Interviewer: A tyrosine set among charged side chains marks this site on a SMODS and SLOG-associating 2TM effector domain-containing protein.

The target sequence is: MTRDKIEYIASLKYEAEKWRRIGGWGTLISLSALLIDSWFRHIDAASLLFESAVLGGFICCWGGNYDRASKHKRELDAICFALFGKDYESSDLDIIEFNKTELS

The starting minibinder is: DVKEVIREAKRVLRKAKRAIKFLGKKDPKLADRIEKMMKVLEDFIEELKDADDDDDEDEVEKAAILIEEAILRLEHAIFELL

In silico complex, binder last:
Amino acid sequence: MTRDKIEYIASLKYEAEKWRRIGGWGTLISLSALLIDSWFRHIDAASLLFESAVLGGFICCWGGNYDRASKHKRELDAICFALFGKDYESSDLDIIEFNKTELS
Amino acid sequence: DVKEVIREAKRVLRKAKRAIKFLGKKDPKLADRIEKMMKVLEDFIEELKDADDDDDEDEVEKAAILIEEAILRLEHAIFELL
């Protein structure tokens, strides 16, 4: 029961960190494209609006998933403090041993 | 099945070694976490081999589950280092 909860929240944290990085790279790429188009090309207002919307989407993905990852880390820390008296980052071996004990 | 689990575990161990070698100075605390988990995974591989040699199917299943979970934890930690 508790083993499954730790693994589930850990998978949610991992997915959030993955999407945060995608959002970060998407932000860098879309910002660069917008600056190049704005500075070096004559583009119409509709194209500029579209590129700005794409940039906004990646910024939200970046920020939203940063918050999700932080939330899940706090959840894991709370569980690990309750079980092992230390934070999630310090509990790798304790989680592994806990999981081994639950399978017995 | 046992051979496949061991092959996958060794692949992840090699990936972890490379990650520590090239990026370990970036986050020494995380590199230490990865190294400790690598030692645990190596111990689980040995347990799986011993269980397979003894034809203890229950212990083979338990060791395989522990190896798969350790692989996932190790892959997540490697991802954090990158």
């Amino acid at each position: 029961m508790t083993r499954d909860k730790i693994e589930y929240i850990a998978s949610l944290k991992y997915e959030a960190e993955k999407w945060r990085r995608i959002g970060g790279w998407g932000t860098l790429i879309s910002l660069s494209a917008l600056l190049i188009d704005s500075w070096f090309r004559h583009i119409d207002a509709a194209s500029l609006l579209f590129e700005s919307a794409v940039l906004g989407g990646f910024i939200c993905c970046w920020g939203g998933n940063y918050d999700r990852a932080s939330k899940h880390k706090r959840e894991l820390d709370a569980i690990c403090f309750a079980l092992f008296g230390k934070d999630y980052e310090s509990s790798d071996l304790d989680i592994i041993e806990f999981n081994k004990t639950e399978l017995s | 099945d046992v051979k496949e689990v061991i092959r996958e575990a060794k692949r992840v161990l090699r990936k972890a070694k490379r990650a520590i070698k090239f990026l370990g100075k970036k986050d020494p605390k995380l590199a230490d976490r990865i190294e400790k988990m690598m030692k645990v995974l190596e111990d689980f591989i040995e347990e799986l081999k011993d269980a397979d040699d003894d034809d203890d199917e229950d212990e083979v299943e338990k060791a395989a589950i522990l190896i798969e979970e350790a692989i996932l934890r190790l892959e997540h930690a490697i991802f954090e280092l990158l």

How do they meet?

Designer: The binder's second and third helices lie against the target's helices. Every structure and every effect on binding here is a computational judgment, drawn from a prediction of the interface rather than from measurement.

Interviewer: What does the first mutation, V60I, do?

Designer: It ranks about the same, so the starting design remains the incumbent. Neither valine nor isoleucine at this third-helix position keeps contact with the target.

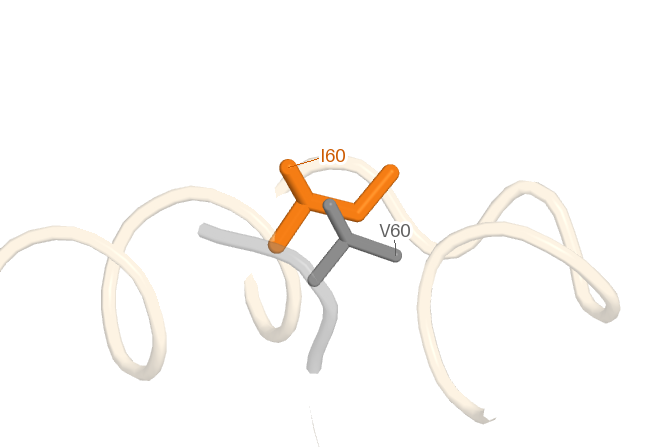
V60I is shown with the old side chain gray and the new one orange; target residues, blue when drawn, are too distant here. Each close-up shows one of several predicted models, with close polar atoms joined by dashes; the description keeps to bonds found in a majority of the models.

Interviewer: What about R33Y with E47Y?

Designer: The pair ranks far worse and is dropped. In the incumbent, these second-helix residues form salt bridges, Arg33 with target Asp92 and Glu47 with target Lys100. Arg33 also hydrogen-bonds to the backbone of target Glu89. Neutral tyrosines cannot replace the charge pairs, a plausible cause, but the variant's placement is uncertain and neither mutation can be blamed alone.

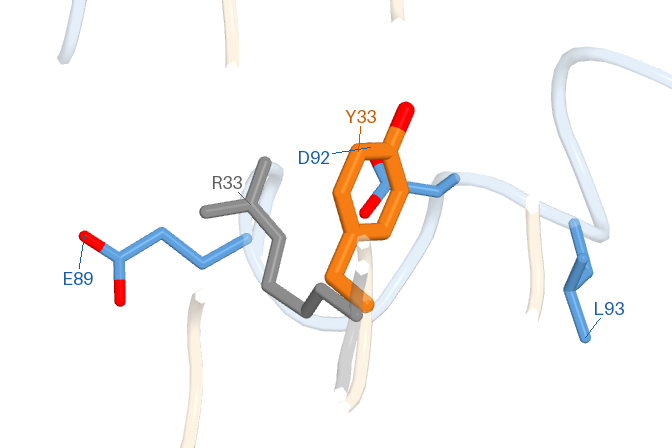
R33Y is overlaid on the earlier pose beside target Glu89, Asp92 and Leu93.

Interviewer: And K26R?

Designer: Predicted binding is essentially unchanged, and lysine stays. This first-helix position has no lasting contact with either side chain.

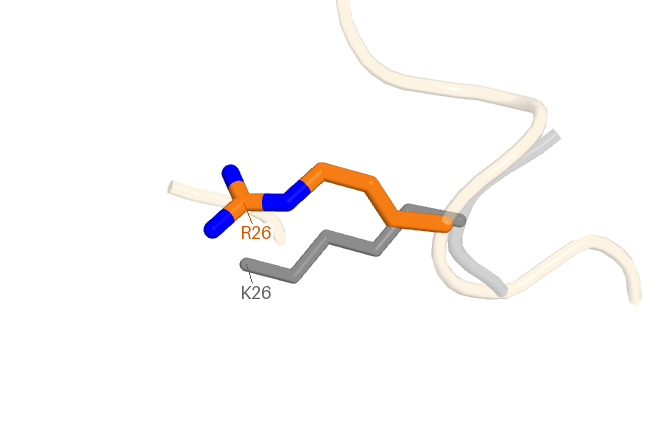
K26R is shown with no target residue nearby.

Interviewer: How does R73H fare?

Designer: It ranks better and becomes the incumbent. On the third helix, Arg73 forms a salt bridge with target Glu7, hydrogen-bonds to Tyr88 and rests against Ile95. Histidine hydrogen-bonds to both Glu7 and Tyr88 and fits against all three, plus target Ile96. Binder Met37 also gains contact with target Leu93 and Ile96, though binder Val40 leaves Ile96. The compact ring may suit this partly polar, partly hydrophobic spot better than a long charged chain.

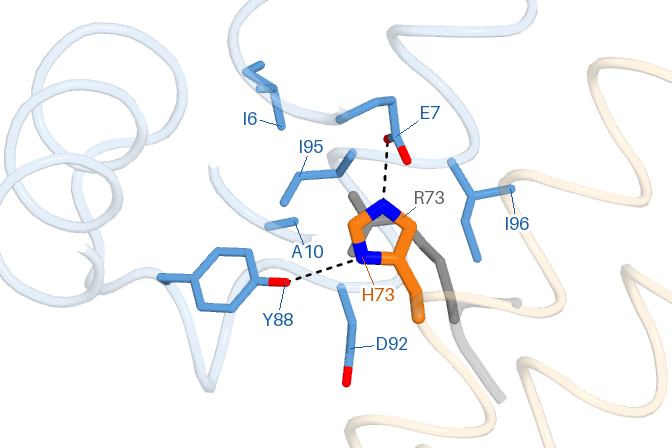
R73H is shown among target Glu7, Tyr88, Ile95 and Ile96.

Interviewer: What happens with V5T and K26R together?

Designer: The ranking hardly moves, so neither is kept. Both sit on the first helix, without steady target contacts before or after.

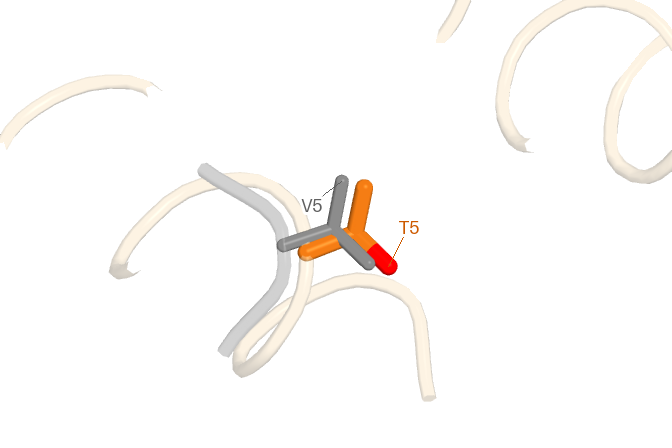
V5T appears with no target residue close enough to draw.

Interviewer: What does L72R do?

Designer: It is predicted to weaken binding greatly. Leu72, on the third helix, lies against target Ala10, Ser11 and that distinctive tyrosine, Tyr14. Arginine gives up this packing for a salt bridge with target Glu7. The charge pair apparently cannot repay the loss of a fitted hydrophobic side chain, and leucine stays.

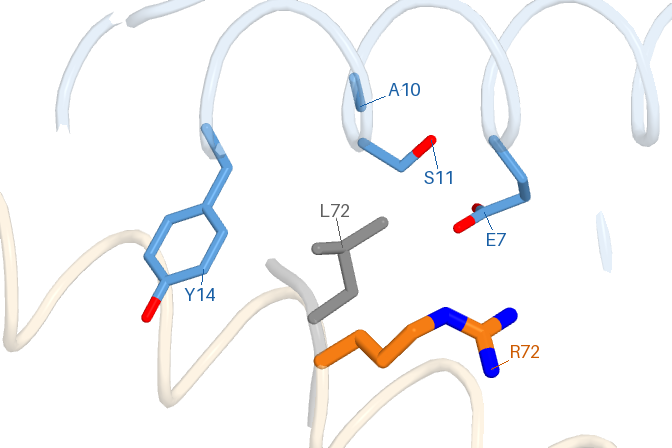
L72R is shown with target Glu7, Ala10, Ser11 and Tyr14.

Interviewer: And A70L, on the same helix?

Designer: That is computed to be unfavorable and is discarded. Alanine only grazes target Ile96, whereas leucine presses against it. However, binder Leu72 loses target Ala10 and Ser11, and binder Met37 loses target Leu93. The added bulk may disturb the fit of its neighbors.

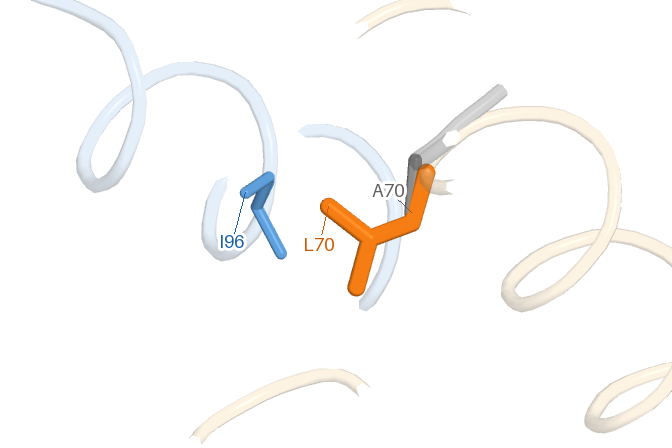
A70L is shown beside target Ile96.

Interviewer: What about D55G?

Designer: It ranks level with the incumbent, which stands. Glycine removes a charge and permits more flexibility, but this loop position does not engage the target either way.

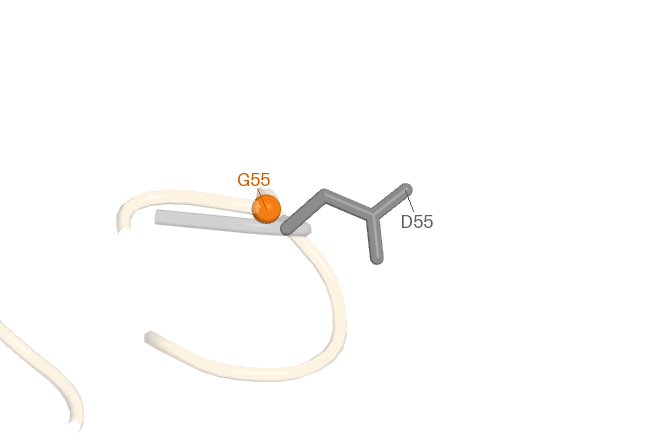
D55G appears without neighboring target residues.

Interviewer: How does the round with M37N go?

Designer: The modelled interaction gets much weaker, so methionine stays. From the second helix, Met37 stretches across target Asp92, Leu93 and Ile96. The shorter, polar asparagine offers just a hydrogen bond to Asp92, and binder Arg33 loses its backbone bond to target Glu89. Losing methionine's hydrophobic reach is the likely cost.

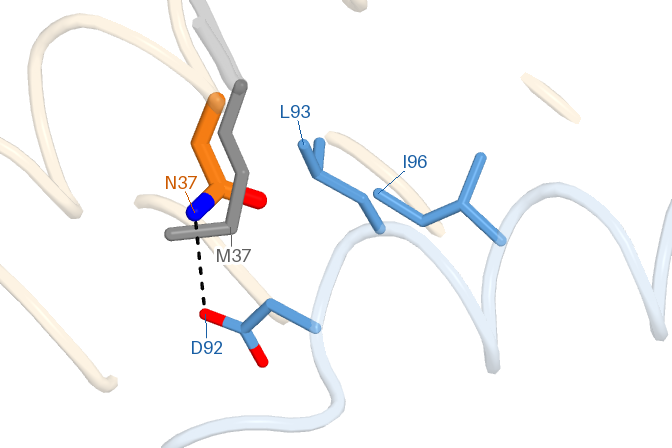
M37N is shown with target Asp92, Leu93 and Ile96.

Interviewer: What about R33E with E80Q?

Designer: Together they are predicted to improve binding, and both carry forward. On the third helix, Glu80 sits near target Glu89, negative against negative. Neutral glutamine removes that repulsion and hydrogen-bonds to the Glu89 backbone and to target Asp92. Meanwhile, binder Glu33 loses arginine's bonds to those same residues and merely brushes target Ser90. Glutamine looks like the helpful change, but this round cannot separate the two.

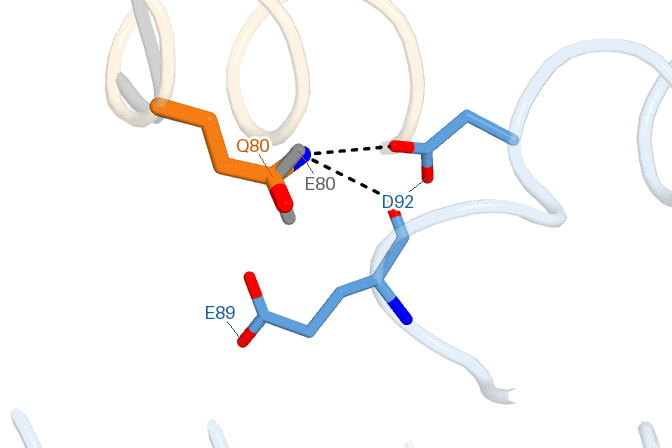
E80Q is shown near target Glu89 and Asp92, with the old binder overlaid on the new pose.

Interviewer: And E33R, which puts arginine back?

Designer: It ranks better, giving a new incumbent. Arg33 recovers its salt bridge with target Asp92 and its bond to the backbone of target Glu89, consistent with an acidic patch preferring a positive partner. This design differs from the R73H incumbent only by E80Q, so glutamine now earns credit of its own.

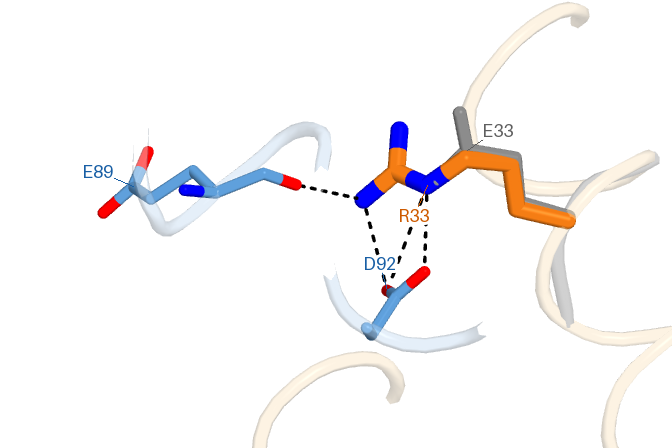
E33R is shown near target Glu89 and Asp92, with the old binder superimposed on the new pose.

Interviewer: What does E4M change?

Designer: It is computed to be roughly neutral and is not retained. Neither residue at this first-helix position holds onto the target, although binder Gln80 gains some packing against target Glu89.

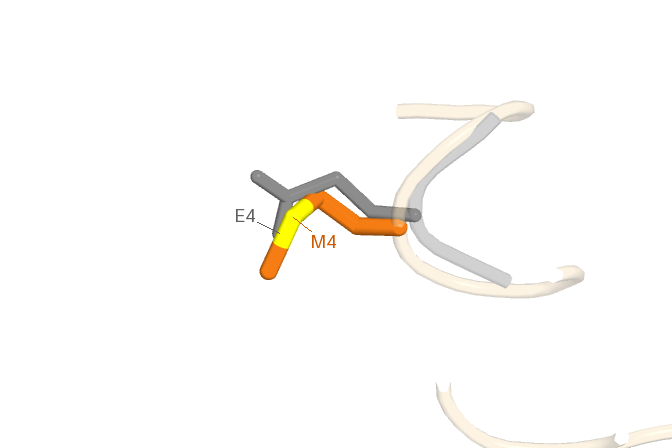
E4M is shown with no target residue in range.

Interviewer: How do E69S and F79S fare together?

Designer: They are predicted to impair binding, and the incumbent stays. Both are on the third helix. Glu69 forms a salt bridge with target Arg3 and a hydrogen bond with target Asn99. Serine keeps the latter and adds one to target Glu7, but loses the bridge. Binder Phe79 lies across target Tyr14, Glu17, Lys18 and Arg21, whereas serine scarcely reaches Glu17. Either loss could matter.

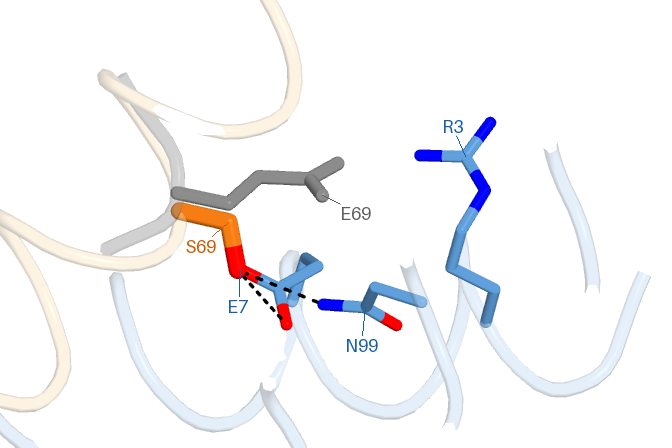
E69S from the paired mutations is shown with target Arg3, Glu7 and Asn99.

Interviewer: And E69S alone?

Designer: It also ranks worse and is dropped. Serine relieves glutamate's like-charge approach to target Glu7, but gives up packing there and the bridge to target Arg3. The bridge from binder Glu47 to target Lys100 disappears too. Glutamate's reach and charge seem worth the nearby repulsion. What F79S does alone remains unresolved.

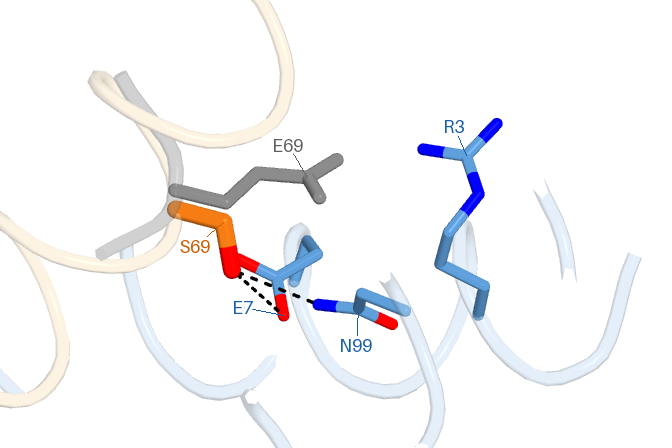
E69S alone is shown with target Arg3, Glu7 and Asn99.

Interviewer: What about E69H?

Designer: Histidine is computed to be strongly unfavorable, so glutamate stays. The ring still touches target Arg3 and Glu7, but has neither the salt bridge nor the hydrogen bond to target Asn99. Serine preserves that hydrogen bond, which may explain its smaller penalty.

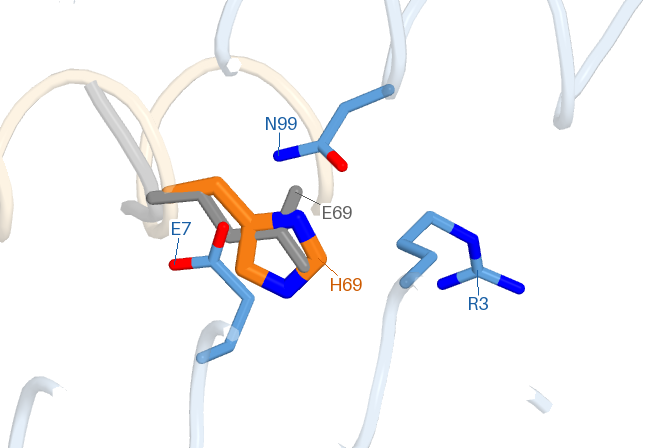
E69H is shown beside target Arg3, Glu7 and Asn99.

Interviewer: What does L82E do?

Designer: The modelled interaction stays about as strong, and the incumbent holds. Leucine at the binder's end only skims target Arg21, while glutamate forms a salt bridge with it. The new contact brings no clear gain, perhaps because a chain end is mobile and open to water.

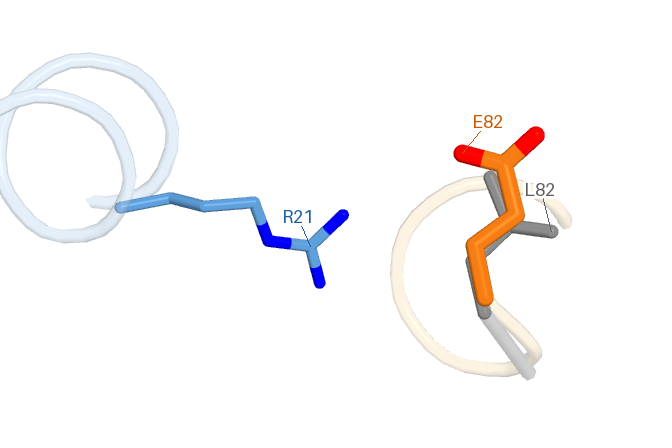
L82E is shown beside target Arg21.

Interviewer: And M37N with L82Q?

Designer: That combination ranks far worse and is rejected. Binder Asn37 again bonds to target Asp92 while abandoning Leu93 and Ile96. Binder Gln82, like leucine, hardly meets target Arg21. Since M37N alone carries a large penalty, it probably accounts for this one.

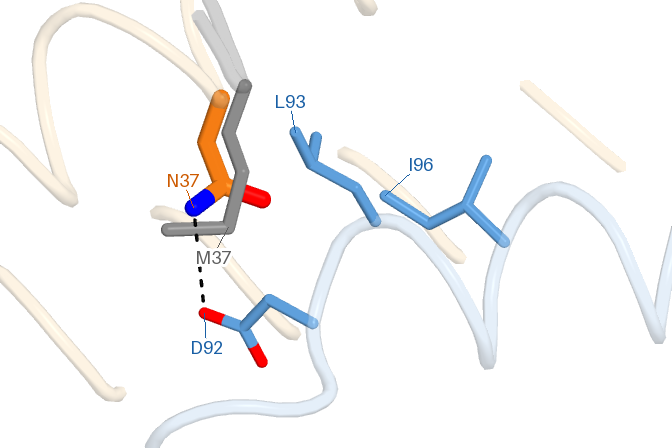
M37N from the paired mutations is shown with target Asp92, Leu93 and Ile96.

Interviewer: Which design is best overall?

Designer: The one carrying R73H and E80Q, with Arg33 restored. It ranks far better than the start, and its interface is predicted with confidence.

Its sequence is: DVKEVIREAKRVLRKAKRAIKFLGKKDPKLADRIEKMMKVLEDFIEELKDADDDDDEDEVEKAAILIEEAILHLEHAIFQLL

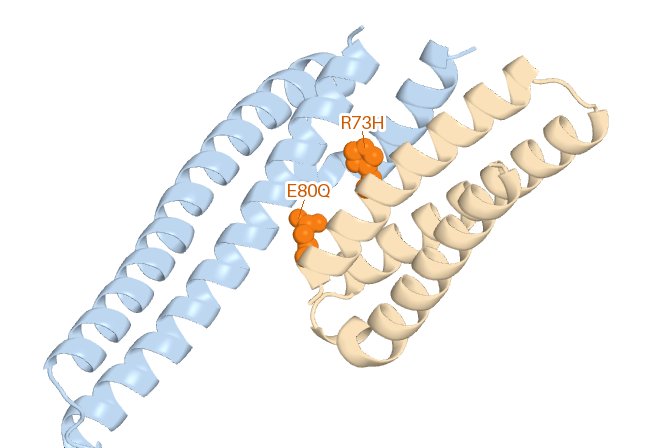
The final complex shows the target in pale blue and the binder in pale orange, with side chains that differ from the start as orange spheres.

Interviewer: So what does this target want from a binder?

Designer: The predictions favor hydrophobic side chains at binder positions 37 and 72: methionine over target Leu93 and Ile96, and leucine against target Ala10, Ser11 and Tyr14. At binder position 73, they prefer a compact histidine that both packs and hydrogen-bonds. Around the target's acidic Glu89 and Asp92, they favor positive Arg33 and neutral Gln80, while target Arg3 and Asn99 suit the binder's Glu69. Binder Phe79 and Glu47 also make modelled contacts, though neither is tested alone.

The predictions argue against trading hydrophobic packing for a polar bond, enlarging binder Ala70 to leucine, or pointing acids at the acidic patch. Mutations away from the interface make little computed difference.